# Designing a minibinder against a DJ-1/PfpI domain protein

The target is a DJ-1/PfpI domain-containing protein from Anaerolineae.

Target sequence: MTKSNNYIFVLWGHNFEEHIATTFITQFREAGLLVKVVGVTPGQISGAHGLILAPDLMLSRAMPLAAQAICVVIPAAGCNLTSLKNDPRLLEFFRLARSNGAKFVVGGLNEADFKHLELLSLAPEDVFIYPASDELVEFARQVVRLMVVMS

Starting binder sequence: ESKKELAVEVIKGFMKNLLKTIAEAGRDAALDPSKAPLAKFIKKLITAQIKAMKKKIKEKFGVDL

Here is the predicted structure of the unmutated complex.
Amino acid sequence: MTKSNNYIFVLWGHNFEEHIATTFITQFREAGLLVKVVGVTPGQISGAHGLILAPDLMLSRAMPLAAQAICVVIPAAGCNLTSLKNDPRLLEFFRLARSNGAKFVVGGLNEADFKHLELLSLAPEDVFIYPASDELVEFARQVVRLMVVMS
Amino acid sequence: ESKKELAVEVIKGFMKNLLKTIAEAGRDAALDPSKAPLAKFIKKLITAQIKAMKKKIKEKFGVDL
């Protein structure tokens, strides 16, 4: 497999959290990272507070890039992923990202959600729990710094 | 040496924020008991992550945190 880029994937789906998604998108892009917003539900995607964001790619188009993932951000609680937990394409996307050593940035997912999304096999150092919104910008910047110093 | 010093600073700051996240989850569970299983899971993950980060920085830079 030829790797030409290292991607950050920010998932985007119906009722996902706008401020979480946009904070990671903006901070990672300001740091010069290659960020792709991946639409995981069909149609026009409205977040939990009604903001419509157009993804860069739908999931099917992001699949060929999954093995180049260095980070996957899931800006949603587990209840907002219920319809996706049995989606074989999403599970395969996560499997490919895990096999590349991607970090997973999550906040609203519990242990049952990890099990259903087949993420229990993640090493502890590969799971980052994002904090409350008033510290989210600094957290995103710290994740960038951590990825640099540990590479 | 300067890369080692930067890595130590970044990791210490990140671990401090991880401890804040545990405290935050604990406060959430105190206000809403239905969140107690999530708080326990977060604490378990972060505790393991701090241990793994200490091990990795020791392996990569020879530093005991």
């Amino acid at each position: 497999m030829t790797k030409s880029n290292n991607y950050i994937f920010v998932l985007w789906g119906h009722n996902f959290e706008e401020h979480i998604a946009t904070t990671f998108i903006t901070q990672f892009r300001e740091a010069g990272l290659l960020v792709k917003v991946v639409g995981v539900t069909p149609g026009q995607i409205s977040g939990a507070h009604g903001l419509i964001l157009a993804p860069d790619l739908m999931l099917s188009r992001a699949m060929p890039l999954a093995a180049q993932a260095i980070c996957v951000v899931i800006p949603a609680a587990g209840c907002n992923l219920t319809s996706l937990k049995n989606d074989p394409r999403l599970l395969e996307f996560f499997r490919l990202a895990r096999s590349n050593g991607a970090k997973f940035v999550v906040g609203g997912l519990n242990e049952a959600d990890f099990k259903h999304l087949e993420l229990l096999s993640l090493a502890p150092e590969d799971v980052f729990i994002y904090p409350a919104s008033d510290e989210l910008v600094e957290f995103a910047r710290q994740v960038v710094r951590l990825m640099v110093v540990m590479s | 040496e300067s890369k080692k010093e930067l890595a130590v600073e970044v990791i210490k700051g990140f671990m401090k924020n991880l401890l804040k996240t545990i405290a935050e989850a604990g406060r959430d569970a105190a206000l809403d008991p239905s969140k107690a299983p999530l708080a326990k899971f977060i604490k378990k993950l972060i505790t393991a992550q701090i241990k793994a980060m200490k091990k990795k920085i020791k392996e990569k830079f020879g530093v005991d945190l």

Every structure, gain, loss and tie described here is a computed estimate, not a measurement.

## Helix 2 and the rim of the site

What does histidine in place of Leu38, on the binder's second helix, do to the starting design? It scores about the same, so the starting design remains the parent sequence, the best so far and the base for each new step. Both side chains rest against the target's Asn110, a polar loop residue that seems content with either neighbor.

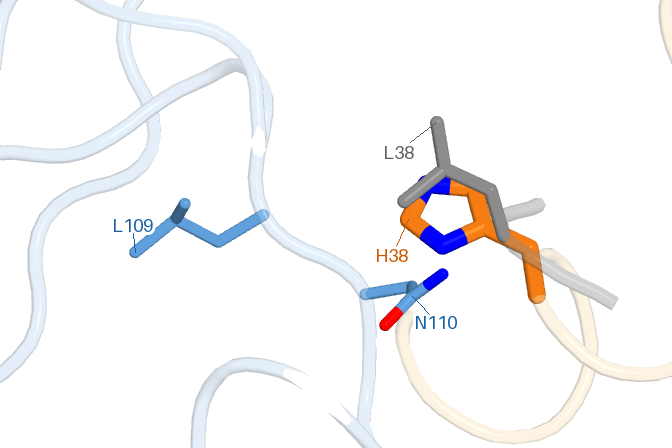
Histidine in place of binder Leu38, near Leu109 and Asn110, with the old side chain gray, the new one orange and target residues blue. These views use one predicted model apiece and draw its polar contacts as dashes; only those that persist from model to model count as bonds in the text.

What about glutamate in place of Gln49, further along helix 2? The predicted stability hardly moves, and the swap is not kept. Glutamate still packs against the target's Pro124 and Phe128 but loses the hydrogen bond to the backbone of Val127, perhaps because it has no amide to donate one. That bond appears dispensable while the packing holds.

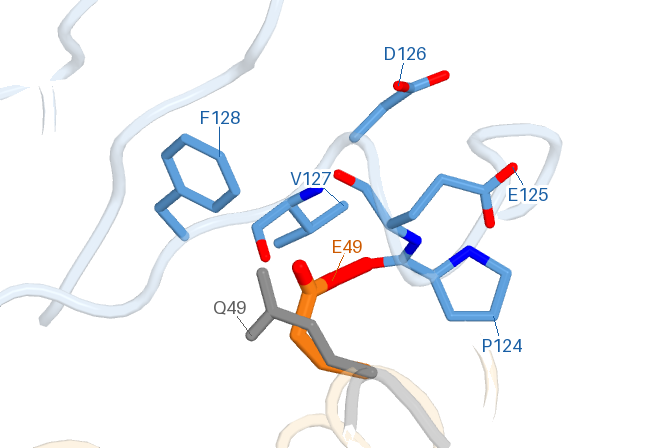
Glutamate in place of binder Gln49, with target residues Pro124 through Phe128.

How does the binder take phenylalanine in place of Glu24, on helix 1? It scores level with the parent sequence, which stays. Glutamate only grazes the target's Pro131 and Ala132, and the ring only grazes Glu135, so the added hydrophobic bulk seems to find little to cover.

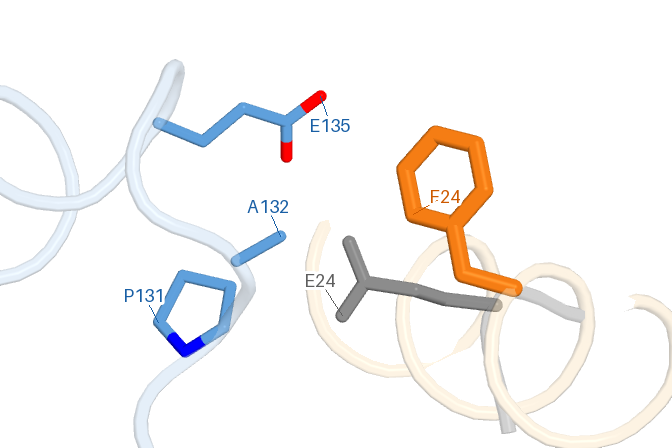
Phenylalanine in place of binder Glu24, near target Pro131, Ala132 and Glu135.

What follows from leucine in place of Lys60, at the far end of helix 2? The swap is predicted to be neutral and is set aside. Lysine hydrogen-bonds to the backbone of the target's Met150 and Ser151, whereas leucine makes no lasting contact. Bonds at an exposed chain end compete with water, which may explain their small worth.

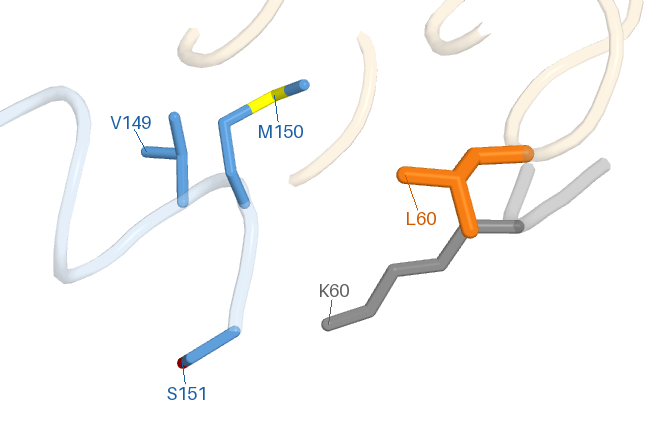
Leucine in place of binder Lys60, beside target Val149, Met150 and Ser151.

## The faces of the two helices

What happens with serine in place of Asn17, in the middle of helix 1? This swap is predicted to stabilize the complex, and the design becomes the parent sequence. Serine keeps the hydrogen bond that asparagine makes to the target's Gln142, and the backbone of binder Gly13 now bonds to that glutamine too. The shorter side chain plausibly lets Gln142 reach the helix itself.

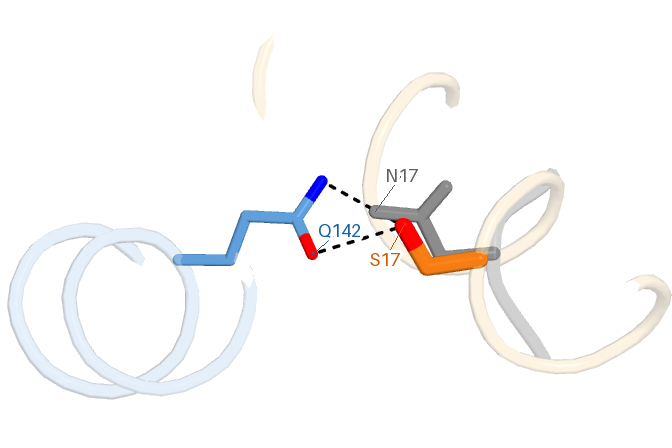
Serine in place of binder Asn17, with target Gln142.

How does leucine in place of Ile42, on helix 2, compare? The two score alike, and isoleucine stays. Each packs against Ile129 on the target's strand. The side chains are equal in size and both hydrophobic, so the position of the branch seems unimportant here.

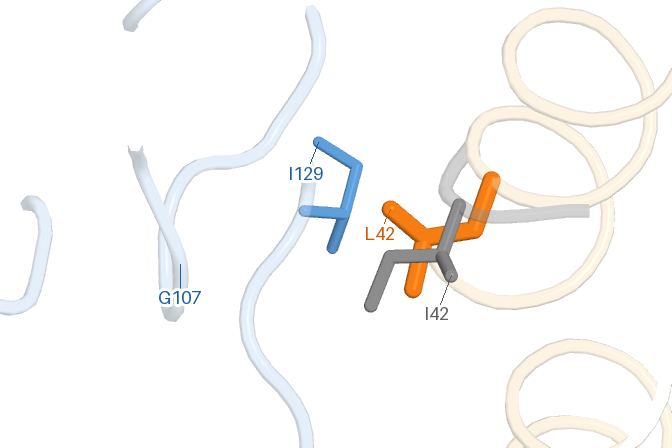
Leucine in place of binder Ile42, near target Gly107 and Ile129.

And leucine in place of Glu24? No real change is predicted, and the parent sequence stands. In the current parent sequence, glutamate hydrogen-bonds to the backbone of the target's Ala132. Leucine gives that up and merely brushes Glu135, suggesting that the bond contributes little.

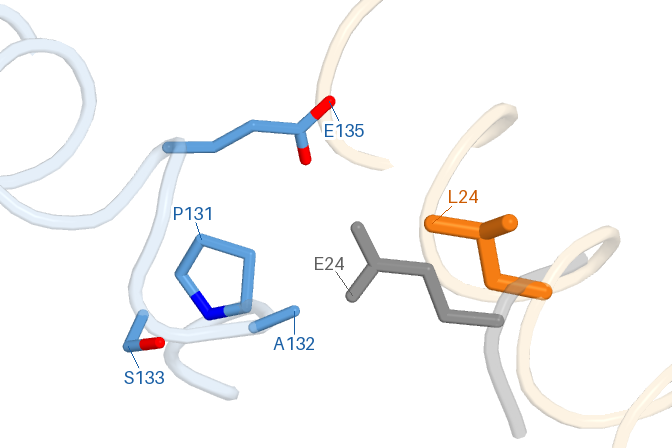
Leucine in place of binder Glu24, with target Pro131, Ala132, Ser133 and Glu135.

What comes of two swaps on helix 2, tyrosine in place of Phe41 and isoleucine in place of Ala48? Together they score below the parent sequence and are dropped. Phenylalanine nestles among the target's Leu109, Asn110, Glu111 and Phe114, but tyrosine holds only Phe114. Isoleucine keeps alanine's contact with target Pro124 and adds Glu125, while binder Leu45 shifts from Phe114 to Pro124. The tyrosine hydroxyl may fit poorly in a snug site, though this step alone cannot separate the two swaps.

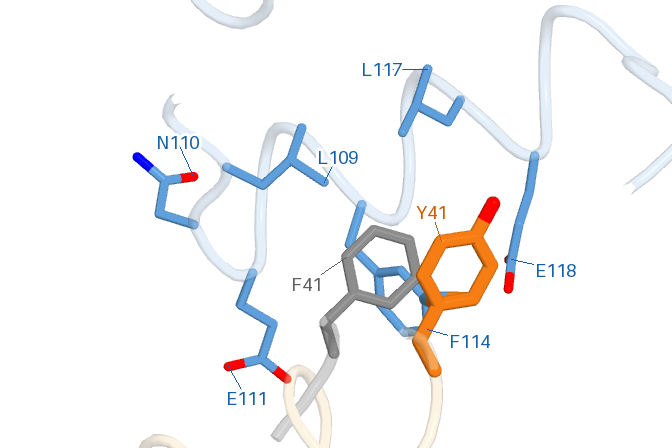
Tyrosine in place of binder Phe41, among target residues including Leu109, Asn110, Glu111 and Phe114.

What if the binder carries arginine in place of Leu45 and alanine in place of Ile46? The pair is predicted to destabilize the complex and is not carried forward. Leucine lies against the target's Phe114, while arginine lies against Val127 and Ile129, bringing a charge to nonpolar side chains. Alanine loses isoleucine's contact with Ile129, and binder Phe14 slips off target Gln142. Either the charge or the lost packing could be responsible.

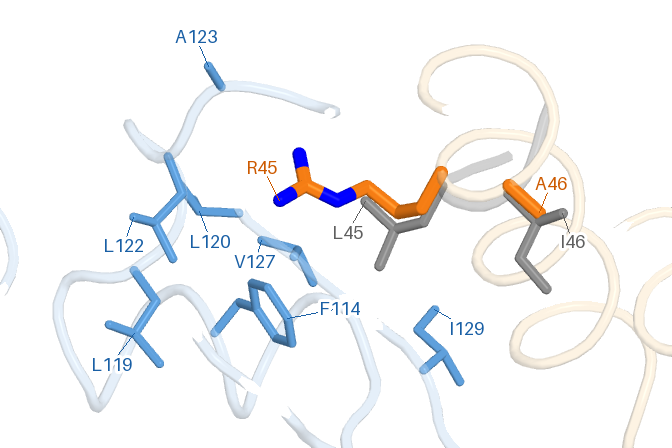
Arginine and alanine in place of binder Leu45 and Ile46, near target residues including Phe114, Val127 and Ile129.

## Along helix 1

What is the effect of lysine in place of Leu6, near the start of helix 1? It scores on a par with the parent sequence and is left behind. Leucine packs against the target's Val149, which lysine hardly reaches. Binder Ala7 and Val10 also cover that valine, which may make this contact expendable.

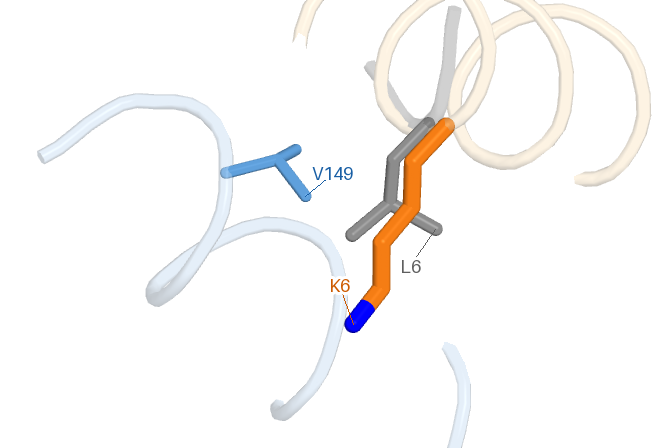
Lysine in place of binder Leu6, beside target Val149.

One residue along, what does tryptophan in place of Ala7 do? It scores far below the parent sequence and is discarded. Tryptophan keeps alanine's contact with the target's Val149 and adds Met150. However, binder Lys56 loses its own contact with Met150, and both hydrogen bonds to Gln142, from binder Gly13 and Ser17, disappear. The large ring probably wedges helix 1 out of position.

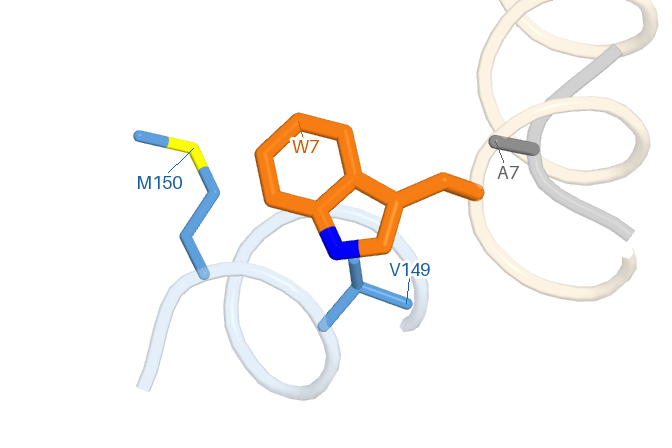
Tryptophan in place of binder Ala7, with target Val149 and Met150.

How does glutamate in place of Ala7 fare? It is predicted to destabilize the complex, so alanine stays. Glutamate still touches the target's Val149, but both bonds to Gln142 are again lost. Further along, binder Leu18 meets target Phe139, Thr21 bonds to the backbone of Ile129, and Glu24 meets Pro131. These new contacts suggest a shifted helix, and they evidently do not make up for what is lost.

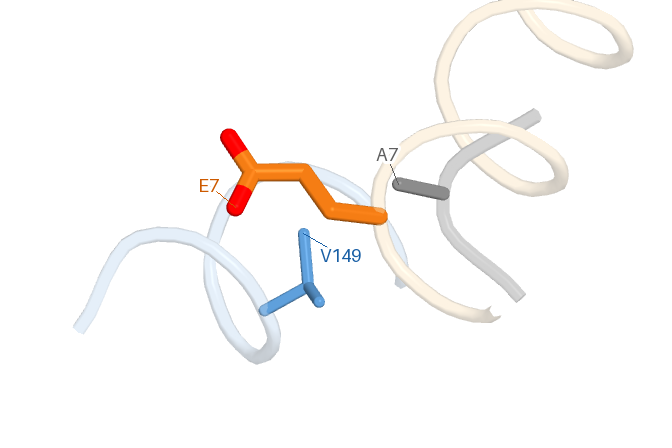
Glutamate in place of binder Ala7, against target Val149.

What does reversing a charge do, with lysine in place of Glu24? The result is a predicted tie, and the parent sequence is unchanged. The hydrogen bond to the backbone of the target's Ala132 gives way to a glancing touch. With acidic, basic, aromatic and aliphatic side chains all comparable, this position looks peripheral.

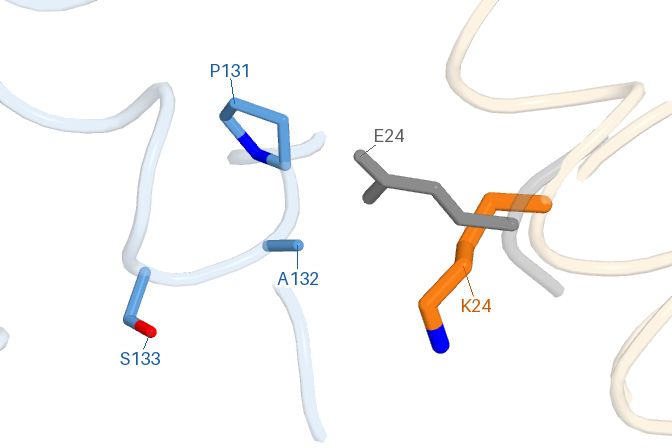
Lysine in place of binder Glu24, near target Pro131, Ala132 and Ser133.

What about isoleucine in place of Ala7, together with proline in place of Ala48? This step is predicted to destabilize the complex severely and is rejected. The new residues keep the old partners, target Val149 and Pro124 respectively, but binder Leu6 leaves Val149 and Ala52 leaves Glu125. Isoleucine may crowd position 7, as the other larger residues seem to, and proline lacks the backbone hydrogen needed in mid-helix. The share due to each is unknown.

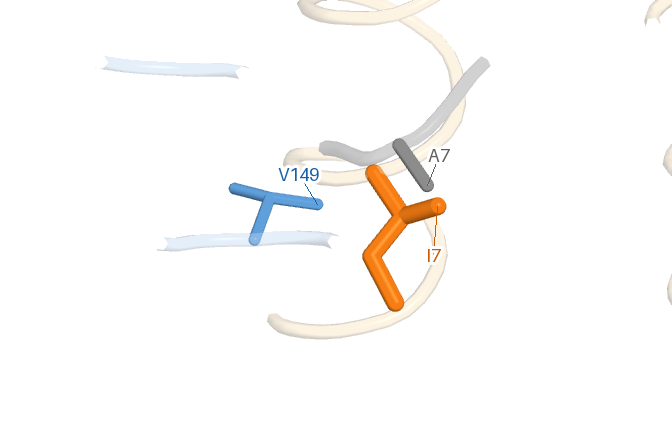
Isoleucine in place of binder Ala7, against target Val149.

## Around the target's strand from Val127 to Ile129

How does the design respond to histidine in place of Ser17 and valine in place of Gln49? It scores below the parent sequence, and neither swap is kept. Histidine packs against the target's Phe139 instead of bonding to Gln142, and binder Gly13 loses its bond there too. Valine retains target Phe128 but gives up Pro124 and the hydrogen bond to Val127. Losing the Gln142 bonds echoes the tryptophan and glutamate steps at position 7, but the reduced packing at 49 could matter as well.

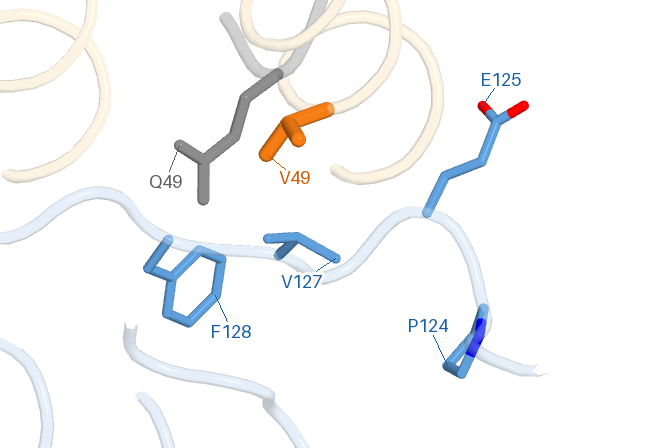
Valine in place of binder Gln49, with target Pro124, Glu125, Val127 and Phe128.

What does isoleucine in place of Ala48 do on its own? It scores much like the parent sequence, which is retained. Alanine sits against the target's Pro124, whereas isoleucine just skims Glu125 and binder Leu45 takes up the contact with Pro124. Since this swap is tolerated alone, tyrosine at 41 is the likelier cause of the earlier loss when the two came together.

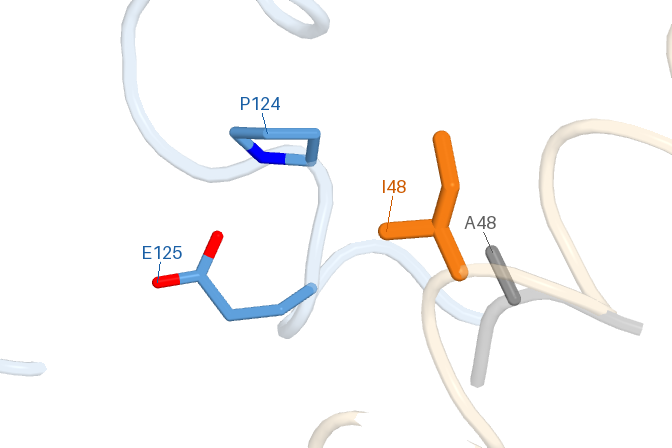
Isoleucine in place of binder Ala48, near target Pro124 and Glu125.

What results from threonine in place of Leu45 with arginine in place of Lys55, both on helix 2? The design scores above the parent sequence and replaces it, carrying both swaps forward. Where leucine leans on the target's Phe114, threonine packs against Val127 and Ile129. Neither residue at 55 makes a steady contact with the target. Arginine at 45 reaches the same two strand residues in a step that loses ground, so any benefit may lie in threonine's small, uncharged side chain. Still, neither swap is tested alone, and arginine at 55 could act through the binder's own helix.

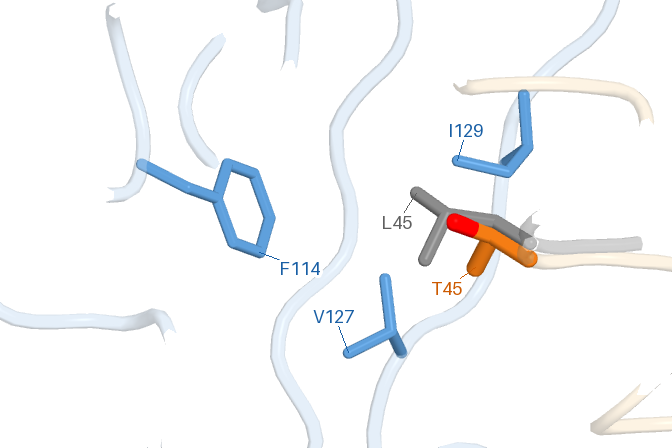
Threonine in place of binder Leu45, with target Phe114, Val127 and Ile129.

Back on helix 1, what does valine in place of Thr21 change? Predicted stability is about the same, and threonine stays. Threonine lightly touches the target's Ile129, Tyr130 and Pro131. Valine, similar in shape but with a methyl for the hydroxyl, packs against Ile129 and Pro131, and binder Glu24 also meets Pro131. The contacts do not explain why this brings no gain.

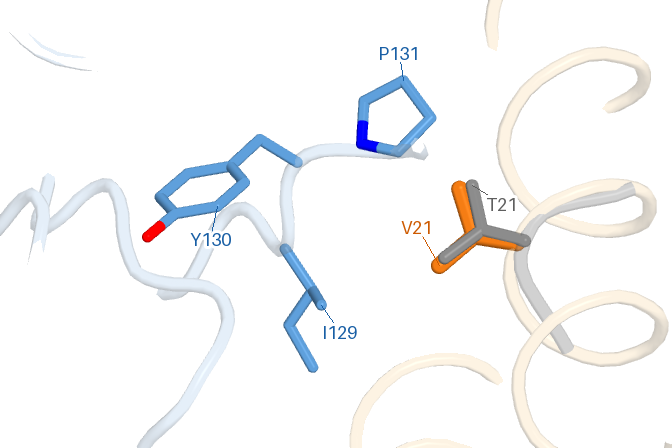
Valine in place of binder Thr21, near target Ile129, Tyr130 and Pro131.

How does glutamine in place of Ile46, on helix 2, compare? It scores even with the parent sequence and is not adopted. Glutamine keeps isoleucine's contact with the target's Ile129, adds Phe128, and hydrogen-bonds to the backbone of Val127 and Ile129, as an amide can along an exposed strand edge. Meanwhile binder Leu38 loses target Gly108 and Asn110, and Phe41 loses Asn110, so gains at the strand may be offset at the loop.

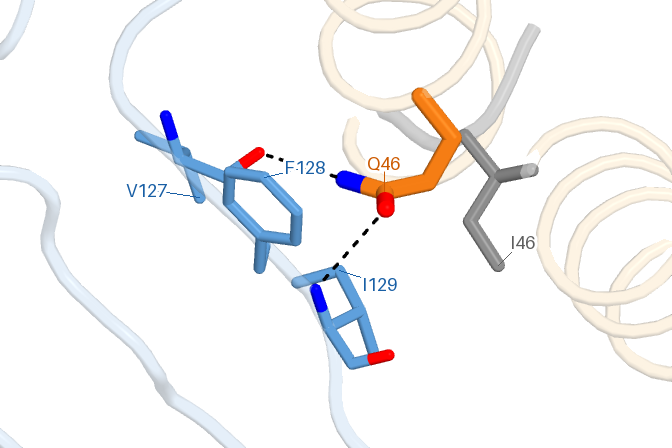
Glutamine in place of binder Ile46, with target Val127, Phe128 and Ile129.

## What this target wants from a binder

The best design carries serine in place of Asn17, threonine in place of Leu45 and arginine in place of Lys55. It scores far above the starting design, and its interface is predicted with confidence.

Final binder sequence: ESKKELAVEVIKGFMKSLLKTIAEAGRDAALDPSKAPLAKFIKKTITAQIKAMKRKIKEKFGVDL

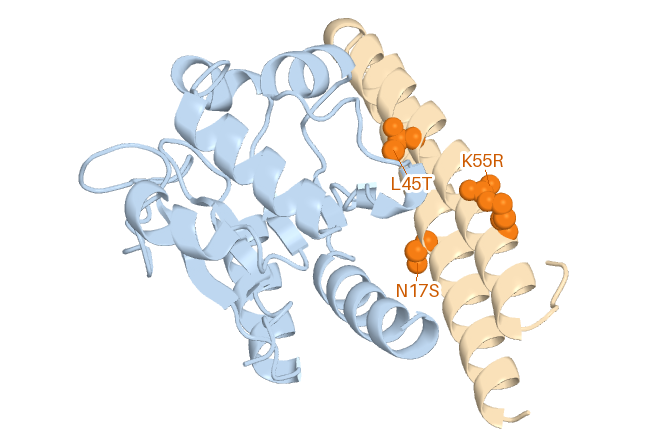
The final complex, with the target pale blue, the binder pale orange and the side chains that differ from the start shown as orange spheres.

On helix 1, the predictions favor a close fit against the target's C-terminal helix. That means a small alanine at position 7 against Val149, and serine at 17, which shares target Gln142 with the backbone of binder Gly13. Binder Val10, Ile11 and Phe14 supply hydrophobic packing against a surface that includes Phe128, Phe139, Leu146, Val149 and Met150, though they are never varied.

On helix 2, the predictions favor phenylalanine at 41 against target residues Leu109 to Glu111 and Phe114, and isoleucine or leucine at 42 against Ile129. Threonine at 45, tested only alongside arginine at 55, sits against Val127 and Ile129. Position 46 accepts isoleucine or glutamine, both long enough to reach the strand, and position 49 accepts glutamine or glutamate, both spanning target Pro124 and Phe128. Binder positions 6, 21, 24, 38 and 60 tolerate the swaps tried, and 48 tolerates isoleucine.

The predictions weigh most clearly against bulk or charge at position 7, and against changes that cost the hydrogen bonds to Gln142. On the weaker evidence of paired swaps, they also disfavor tyrosine at 41, proline at 48, arginine at 45 with alanine at 46, and histidine at 17 with valine at 49. Extra contacts alone are a poor guide: the favored binder adds them without unseating either helix.